Scientist: The target is an HTH HARE-type domain-containing protein from Mycoplasmatota, possibly just one domain of it, and the binder is a 92-residue minibinder.

Target sequence: MKTMLDLAIEFLSENKDQDYEFDQIFNHVEENLKSSWEANFVSDRNNYEQVRTKKLGELYRLLTVDGSFIRTHEGLWQLNQQKFN

Starting binder: NEDEEEEKELIKILATILKLFKKILKLFKEIAKKQGDEELAKKIERQIKVIERVEKQAEEGEDLEEVILNIITVIDVIGENIVMLKEVLKKQ

This is the structural model for those sequences.
Amino acid sequence: MKTMLDLAIEFLSENKDQDYEFDQIFNHVEENLKSSWEANFVSDRNNYEQVRTKKLGELYRLLTVDGSFIRTHEGLWQLNQQKFN
Amino acid sequence: NEDEEEEKELIKILATILKLFKKILKLFKEIAKKQGDEELAKKIERQIKVIERVEKQAEEGEDLEEVILNIITVIDVIGENIVMLKEVLKKQ
Repeated sequence: MKTMLDLAIEFLSENKDQDYEFDQIFNHVEENLKSSWEANFVSDRNNYEQVRTKKLGELYRLLTVDGSFIRTHEGLWQLNQQKFN
Repeated sequence: NEDEEEEKELIKILATILKLFKKILKLFKEIAKKQGDEELAKKIERQIKVIERVEKQAEEGEDLEEVILNIITVIDVIGENIVMLKEVLKKQ
């Protein structure tokens, strides 16, 4: 089982010397979880695009809340090396 | 004022939910450890740390609306993860 948080850390860990746009992190998360979101959250009342929009907002807020992530002044994202371990 | 009092009361209720979720995650982490799945236990520990950070923000934050949004998001995400963890741990 991999959560959105696990996947964001995984993506940034593979590329520690680079900063990324939020959308690049989200695309990695989405590629890994799309089937799960379709199985667990898509319904007659909640199509995939609505689920995706909710997940996008949730990931962004998780990155801002969790101390493992730093948003640069240029609006890119990287891991906080002091708190990642 | 009345809005501020309502927000403080909501934060107290939400913080109680966070504490309950943290207890559930600590139990699931111990189950994962007993099953020998240290990678899952580490992933569960990350979720516990997210809760603890939001709890700290709730104690120290002056922007009550932002604190409420942070807590609500964490409750929603962690709640979904708890349901999935229950199934993962049950199959092992």

What is the site like?

Colleague: Binder helices 2 and 3 cover the target's N-terminal region, including Met1, Asp6 and Ile9, along with its Phe41 and a stretch from Lys54 to Asp66 that mixes charged and hydrophobic side chains. All structures and outcomes here are computed, with each effect inferred by comparing predicted interfaces rather than measured.

Scientist: The starting binder is the baseline. Its Leu69 rests against the target's Arg61, and its Asn81 against Met1 and Thr3. Would Leu69Glu+Asn81Trp bind weaker or stronger?

Colleague: Much weaker, most likely. No reliable complex is predicted. Tryptophan may crowd the target's N-terminus, but either substitution could be responsible.

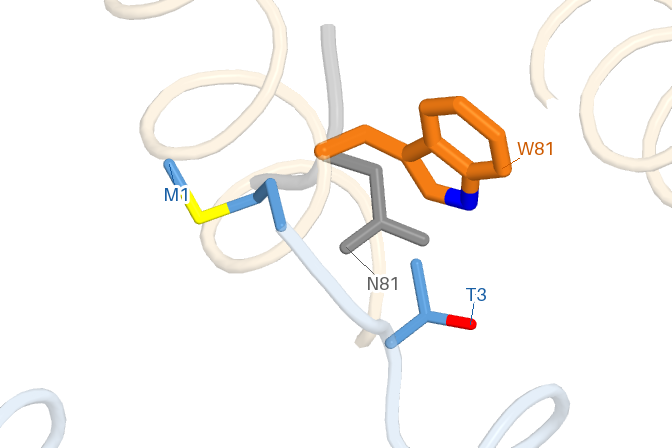
Asn81Trp near the target's Met1 and Thr3, with the old side chain gray, the new one orange and target residues blue. These views use one predicted model apiece and draw its polar contacts as dashes; only those that persist from model to model count as bonds in the text.

Scientist: Binder Gln57 grazes the target's Val65, and Thr73 lies against its Glu58 and Arg61. Does Gln57Tyr+Thr73Trp bind less or more avidly?

Colleague: Far less avidly, by prediction, with no dependable placement. Two bulky rings may be more than these closely fitted helices can accommodate.

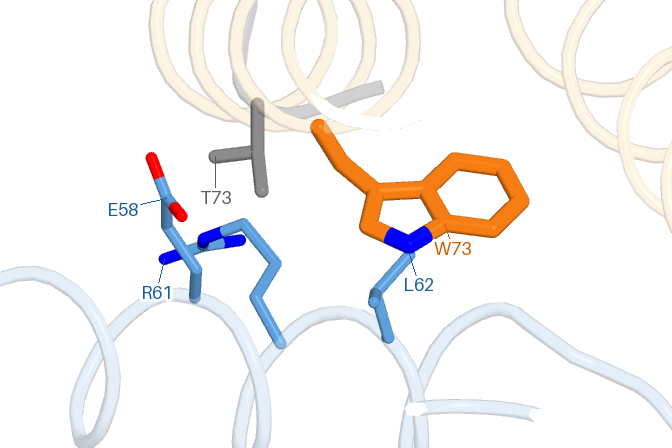
Thr73Trp laid onto the earlier pose, with target Glu58, Arg61 and Leu62.

Scientist: Binder Arg46 forms a salt bridge with target Asp6 and touches Leu5 and Ile9. Binder Glu80 pairs with target Lys54 and Lys55, touches Phe41 and sits near the like-charged Glu58. Is Arg46Lys+Glu80Ile worth it?

Colleague: Probably not; binding is predicted to fall sharply, and the docking becomes uncertain. Lysine keeps the positive charge, but isoleucine cannot form salt bridges, so I suspect position 80 without being able to isolate it.

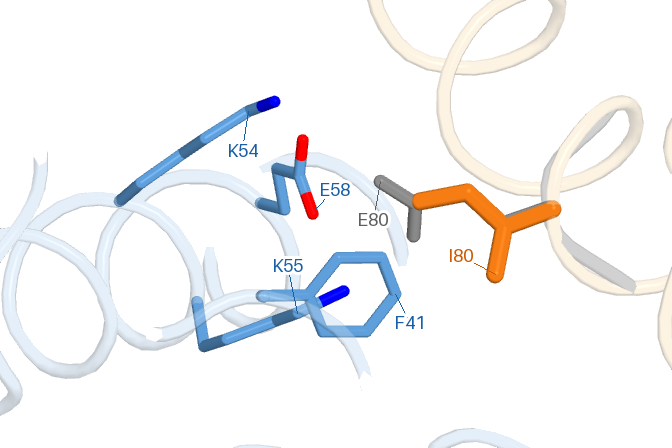
Glu80Ile laid onto the earlier pose, with target Phe41, Lys54, Lys55 and Glu58.

Scientist: Thr73Tyr+Leu85Tyr replaces the threonine beside target Glu58 and Arg61, and a leucine touching target Met1. Weaker or stronger?

Colleague: Much weaker, most likely, with no trustworthy arrangement. A ring at 73 may again be too large, though the other tyrosine could contribute.

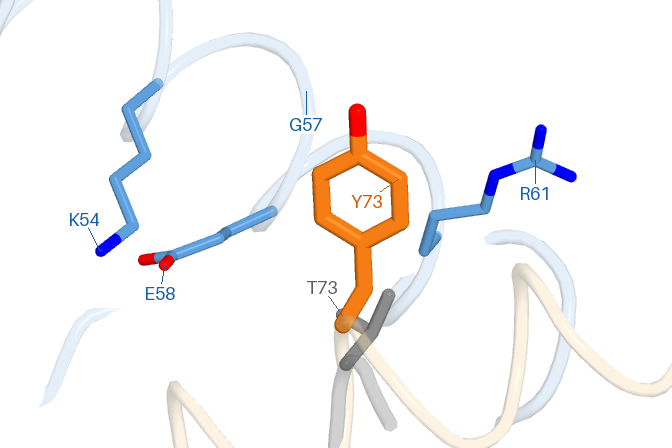
Thr73Tyr with target Lys54, Gly57, Glu58 and Arg61.

Scientist: Arg46Gln+Glu80Asn neutralizes the binder's partners for target Asp6, Lys54 and Lys55. Less or more avid?

Colleague: Far less avid, the prediction says, and the fit is unresolved. Amides can hydrogen-bond, but probably cannot replace charge pairing on both helices at once.

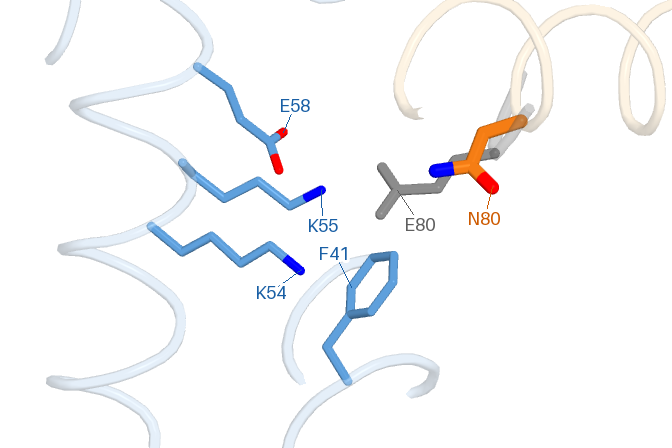
Glu80Asn with target Phe41, Lys54, Lys55 and Glu58.

Scientist: Binder Ile68 has no consistent target contact, while Met84 touches the target's Met1 and Phe41. Is Ile68Leu+Met84Glu worthwhile?

Colleague: Probably, yes. A gain in binding is predicted, and this becomes the baseline. Leu68 stays off the target, and Glu84 keeps Met1 but loses Phe41. The contacts don't explain the gain, and neither substitution can take sole credit.

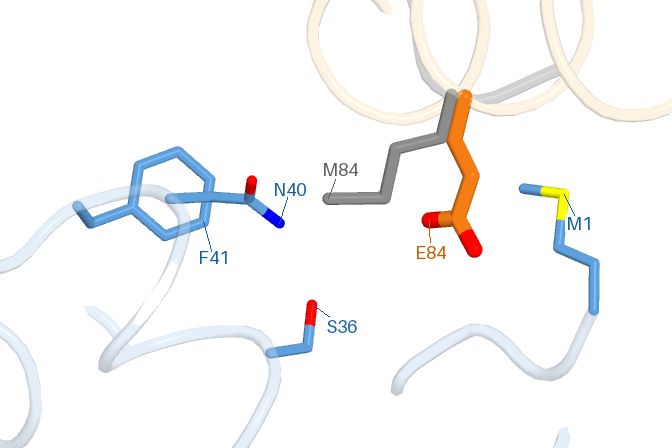
Met84Glu with target Met1, Ser36, Asn40 and Phe41.

Scientist: Binder Asn70 hydrogen-bonds to target Arg61 and touches Val65, and Glu84 now lies against Met1. Would Asn70Ile+Glu84Leu be weaker or stronger?

Colleague: Much weaker, most likely; the binder finds no convincing position. Isoleucine cannot make that side-chain hydrogen bond, a plausible cost, although position 84 changes too.

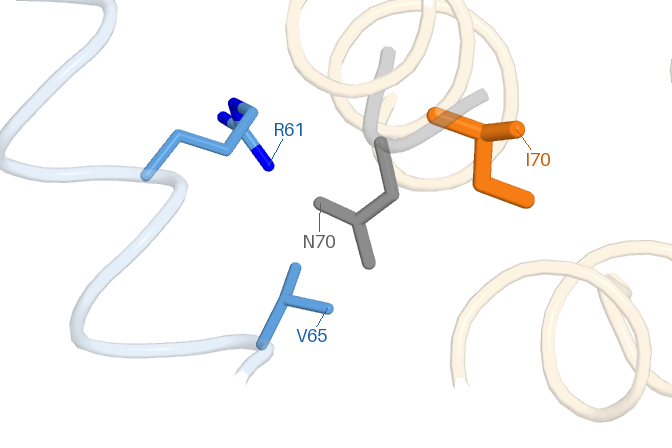
Asn70Ile laid onto the earlier pose, with target Arg61 and Val65.

Scientist: In this baseline, Glu80 pairs with target Lys55 and touches Phe41, with Glu58 nearby. Does Glu80Arg bind less or more avidly?

Colleague: Far less avidly, as modelled, without a credible complex. This substitution stands alone, and it puts a positive charge by the target's lysines. Along with the isoleucine and asparagine trials, it suggests that position 80 needs its acid.

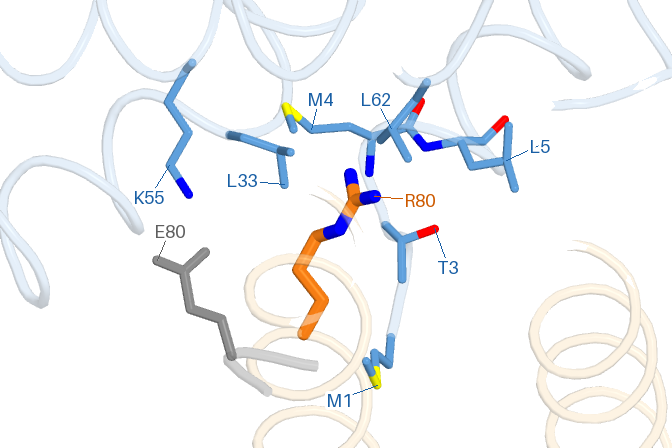
Glu80Arg laid onto the earlier pose, with target residues including Met1, Leu5, Lys55 and Leu62.

Scientist: Binder Glu66 forms a salt bridge with target Arg61, which Thr73 also touches, along with Glu58. Is Glu66Asp+Thr73Ile worth trying?

Colleague: Probably not; a steep fall in binding is predicted, with no settled orientation. Aspartate may not reach Arg61, or isoleucine may be too bulky and nonpolar for this charged spot.

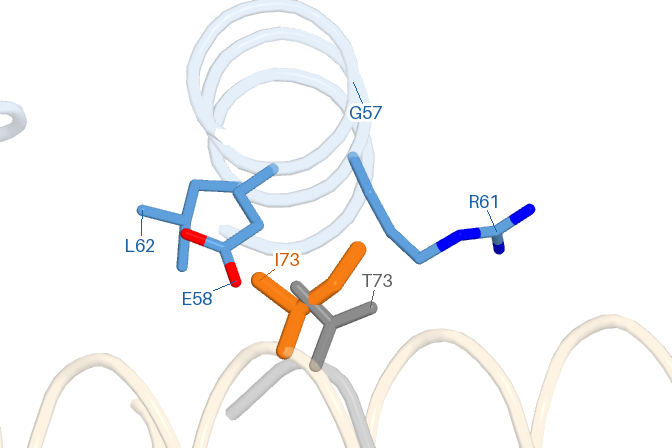
Thr73Ile laid onto the earlier pose, with target Gly57, Glu58, Arg61 and Leu62.

Scientist: Glu66Gln+Val74Thr alters that same partner of Arg61, plus a valine that just brushes target Leu62. Weaker or stronger?

Colleague: Much weaker, most likely, and the placement is again unreliable. Both trials at 66 fit a need for glutamate's length and charge, but each includes a second substitution.

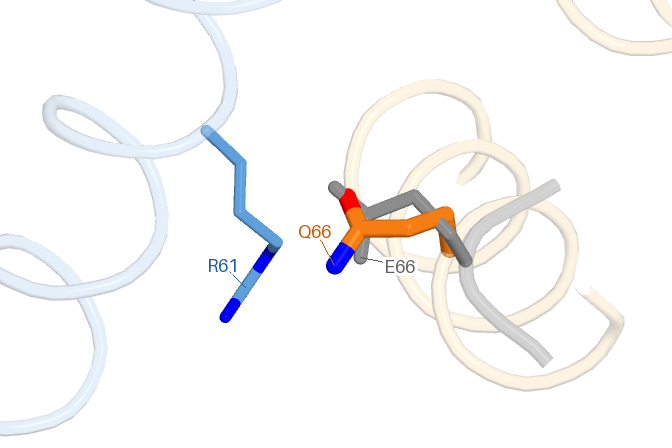
Glu66Gln with target Arg61.

Scientist: Binder Lys43 hydrogen-bonds to the backbone of target Met1 and leans on Asp6. Is Lys43Thr less or more avid?

Colleague: Far more avid, by prediction, so it joins the baseline. Thr43 sits against Asp6 and hydrogen-bonds to it, while binder Glu80 regains its salt bridge with target Lys54. A short hydroxyl side chain may make a more precise contact than a flexible lysine and let the helices seat better.

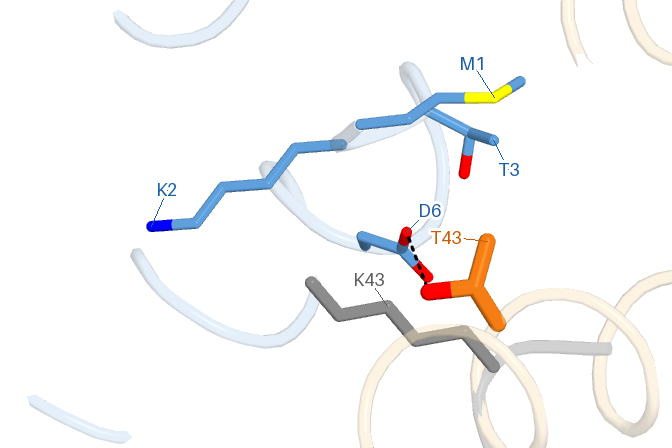
Lys43Thr with target Met1, Lys2, Thr3 and Asp6.

Scientist: Binder Asp76 pairs with target Lys54 but lies near Glu58, and Leu85 touches Met1. Is Asp76Met+Leu85Ala worth it?

Colleague: Not for binding; no change is expected, and the baseline stays. Met76 only skims Glu58, Ala85 still reaches Met1, and binder Leu40 now touches Met1 too. Losing a repulsion may offset losing the salt bridge.

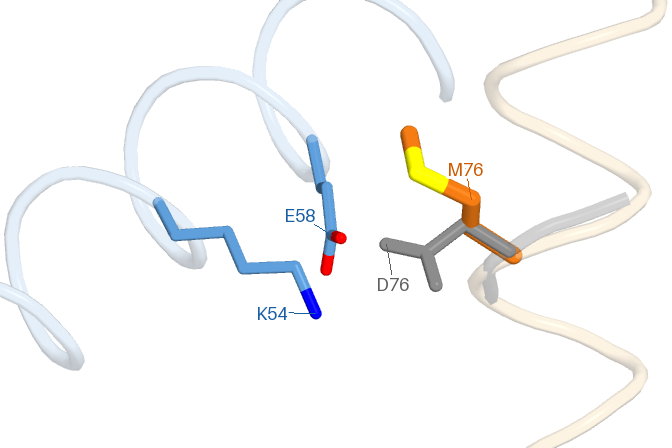
Asp76Met with target Lys54 and Glu58.

Scientist: Binder Val50 only just reaches target Leu5, Leu62, Val65 and Asp66, while Ile71 has no lasting target contact. Would Val50Leu+Ile71Ala be weaker or stronger?

Colleague: Stronger, most likely, and both are carried forward. Leu50 nestles against Leu62, Val65 and Asp66, and Ala71 remains out of contact. Binder Leu40 gains target Met1, while binder Val54 loses Val65. Leucine's extra reach plausibly fills a mostly hydrophobic gap, though Ala71 could help indirectly.

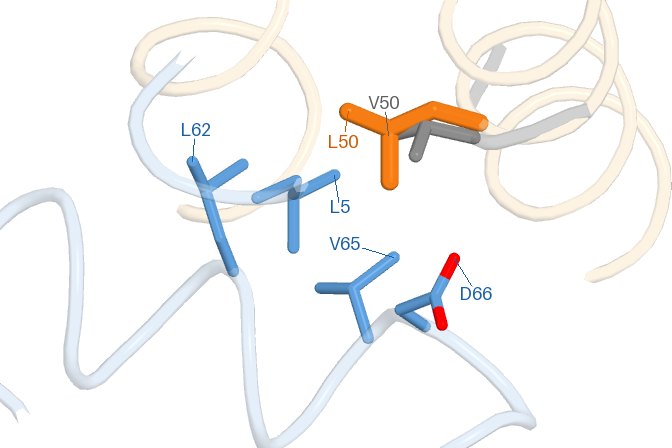
Val50Leu with target Leu5, Leu62, Val65 and Asp66.

Scientist: The binder's own Glu62 is in a loop with no regular target contact. Is Glu62Asp less or more avid?

Colleague: About equally avid, as computed, so the baseline holds. Aspartate keeps the charge and also stays clear of the target.

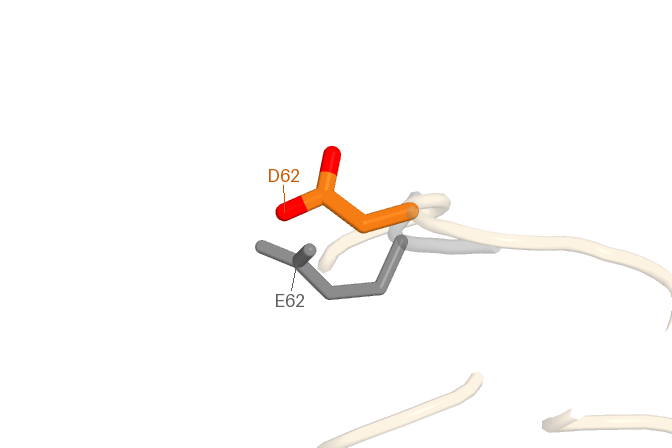
Glu62Asp, with no target residue close enough to be drawn.

Scientist: Binder Arg46 currently pairs with target Asp6 and touches Ile9. Is Arg46Glu worthwhile?

Colleague: Probably not; binding is predicted to drop heavily. Glu46 makes no stable contact, binder Leu40 and Val88 lose target Met1, and Thr43 no longer rests against Asp6. An acid facing an acid probably loosens this whole end of the interface.

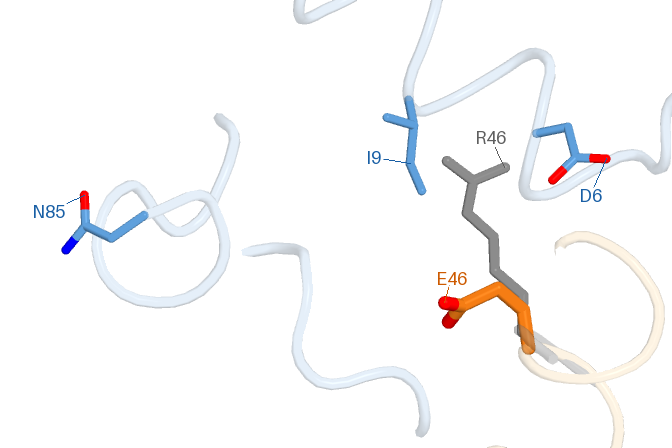
Arg46Glu with target Asp6, Ile9 and Asn85.

Scientist: Binder Leu40 touches target Met1, and Leu69 lies along Arg61. Would Leu40Phe+Leu69Phe be weaker or stronger?

Colleague: Much weaker, most likely. Phe69 still meets Arg61, but Phe40 loses Met1. The rigid rings may fit less well than leucines, though their effects can't be separated.

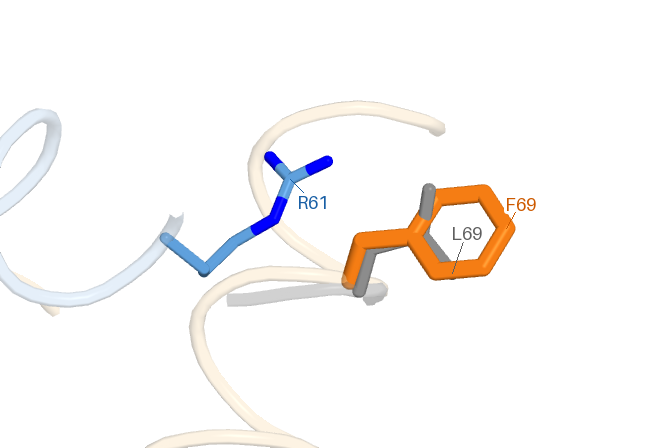
Leu69Phe with target Arg61.

Scientist: Asp76Thr changes only the aspartate that pairs with target Lys54 near Glu58. Less or more avid?

Colleague: Equally avid, or nearly so, in the prediction, and it isn't kept. Thr76 makes only glancing contact with those two residues. As with methionine, attraction and repulsion disappear together and may cancel.

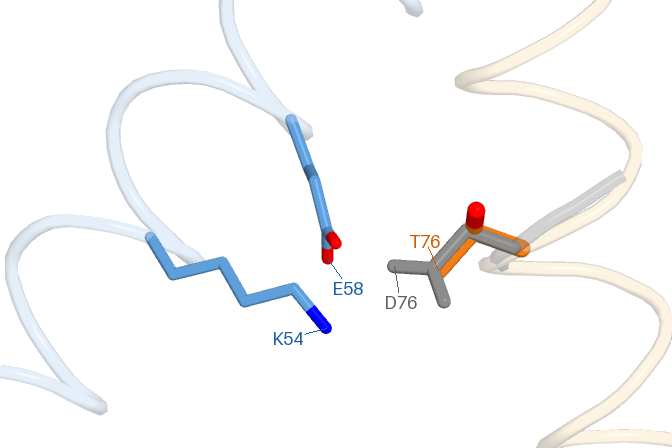
Asp76Thr with target Lys54 and Glu58.

Scientist: Binder Arg53 hydrogen-bonds to the backbone of target Val65, near the like-charged Lys83, and Leu85 touches Met1. Is Arg53Thr+Leu85Arg worth it?

Colleague: Probably not; a large loss of binding is predicted. Thr53 touches Val65 without the hydrogen bond, and Arg85 hardly reaches Met1. Binder Leu40 and Asn81 also lose Met1, while Asn81 gains target Thr3 and binder Val83 meets target Asn40 and Phe41. The lost hydrogen bond or the disrupted enclosure of Met1 could each explain it.

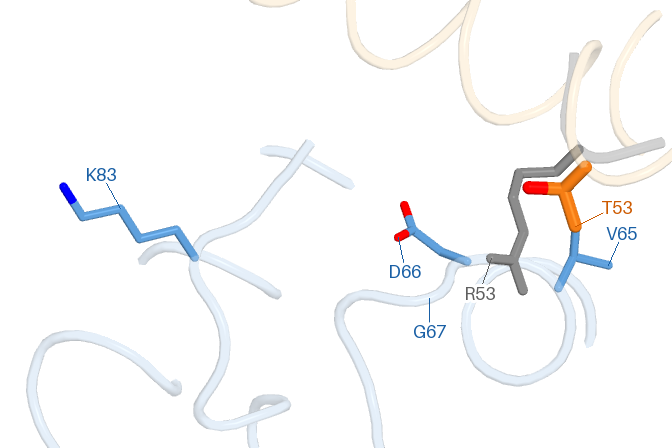
Arg53Thr with target Val65, Asp66, Gly67 and Lys83.

Scientist: Binder Glu39 sits near the target's like-charged Glu10, and Arg46 pairs with Asp6 and touches Ile9. Would Glu39Lys+Arg46Glu be weaker or stronger?

Colleague: Much weaker, most likely, with no dependable complex. Lys39 might complement Glu10, but it doesn't rescue the reversal at 46, which is already costly alone.

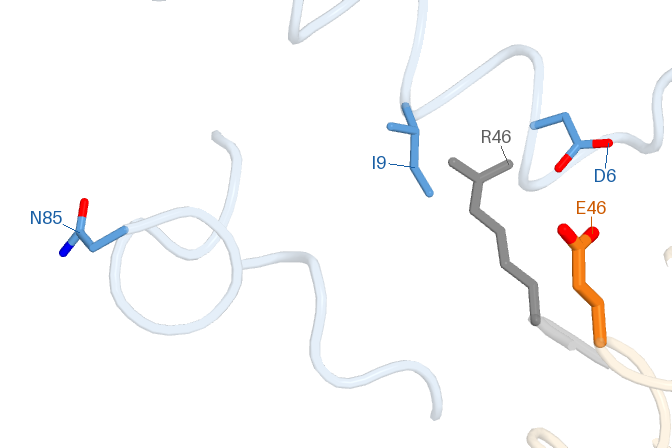
Arg46Glu with target Asp6, Ile9 and Asn85.

Scientist: Which design comes out best overall?

Colleague: The one carrying Lys43Thr+Val50Leu+Ile68Leu+Ile71Ala+Met84Glu. It is predicted to bind far better than the start, and its interface is modelled with confidence.

Final binder: NEDEEEEKELIKILATILKLFKKILKLFKEIAKKQGDEELAKTIERQIKLIERVEKQAEEGEDLEEVLLNAITVIDVIGENIVELKEVLKKQ

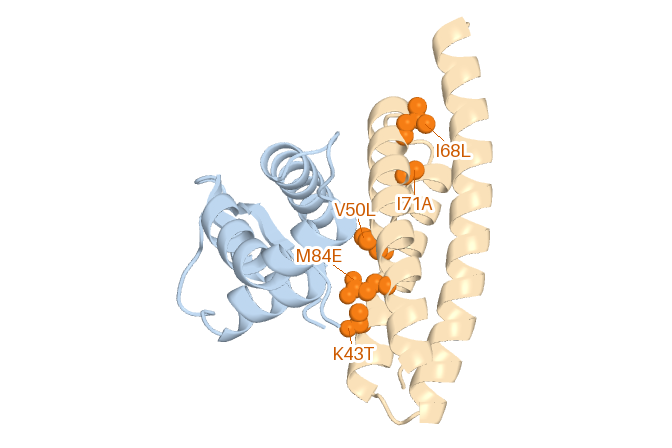
The whole final complex, with the target pale blue, the binder pale orange and side chains that differ from the start as orange spheres.

Scientist: So what does this target want from a binder?

Colleague: The predictions favor matched charges and closely fitting side chains. Single substitutions give the firmest evidence: arginine at 46 and threonine at 43 for the target's Asp6, and glutamate at 80 for its Lys54 and Lys55.

Paired substitutions suggest the rest. They favor leucine at 50 against target Leu62 and Val65, arginine at 53 for the Val65 backbone, and Glu66, Leu69, Asn70 and a small Thr73 around target Arg61. Binder Leu40, Asn81, Glu84, Leu85 and Val88 surround target Met1, although alanine appears tolerated at 85. Position 76 can do without its acid, and loop position 62 accepts either one.

The things to avoid are charge reversals at 46 or 80 and, more tentatively, added bulk at 73, aromatic rings around the target's Met1, and loss of the polar partners for its Arg61.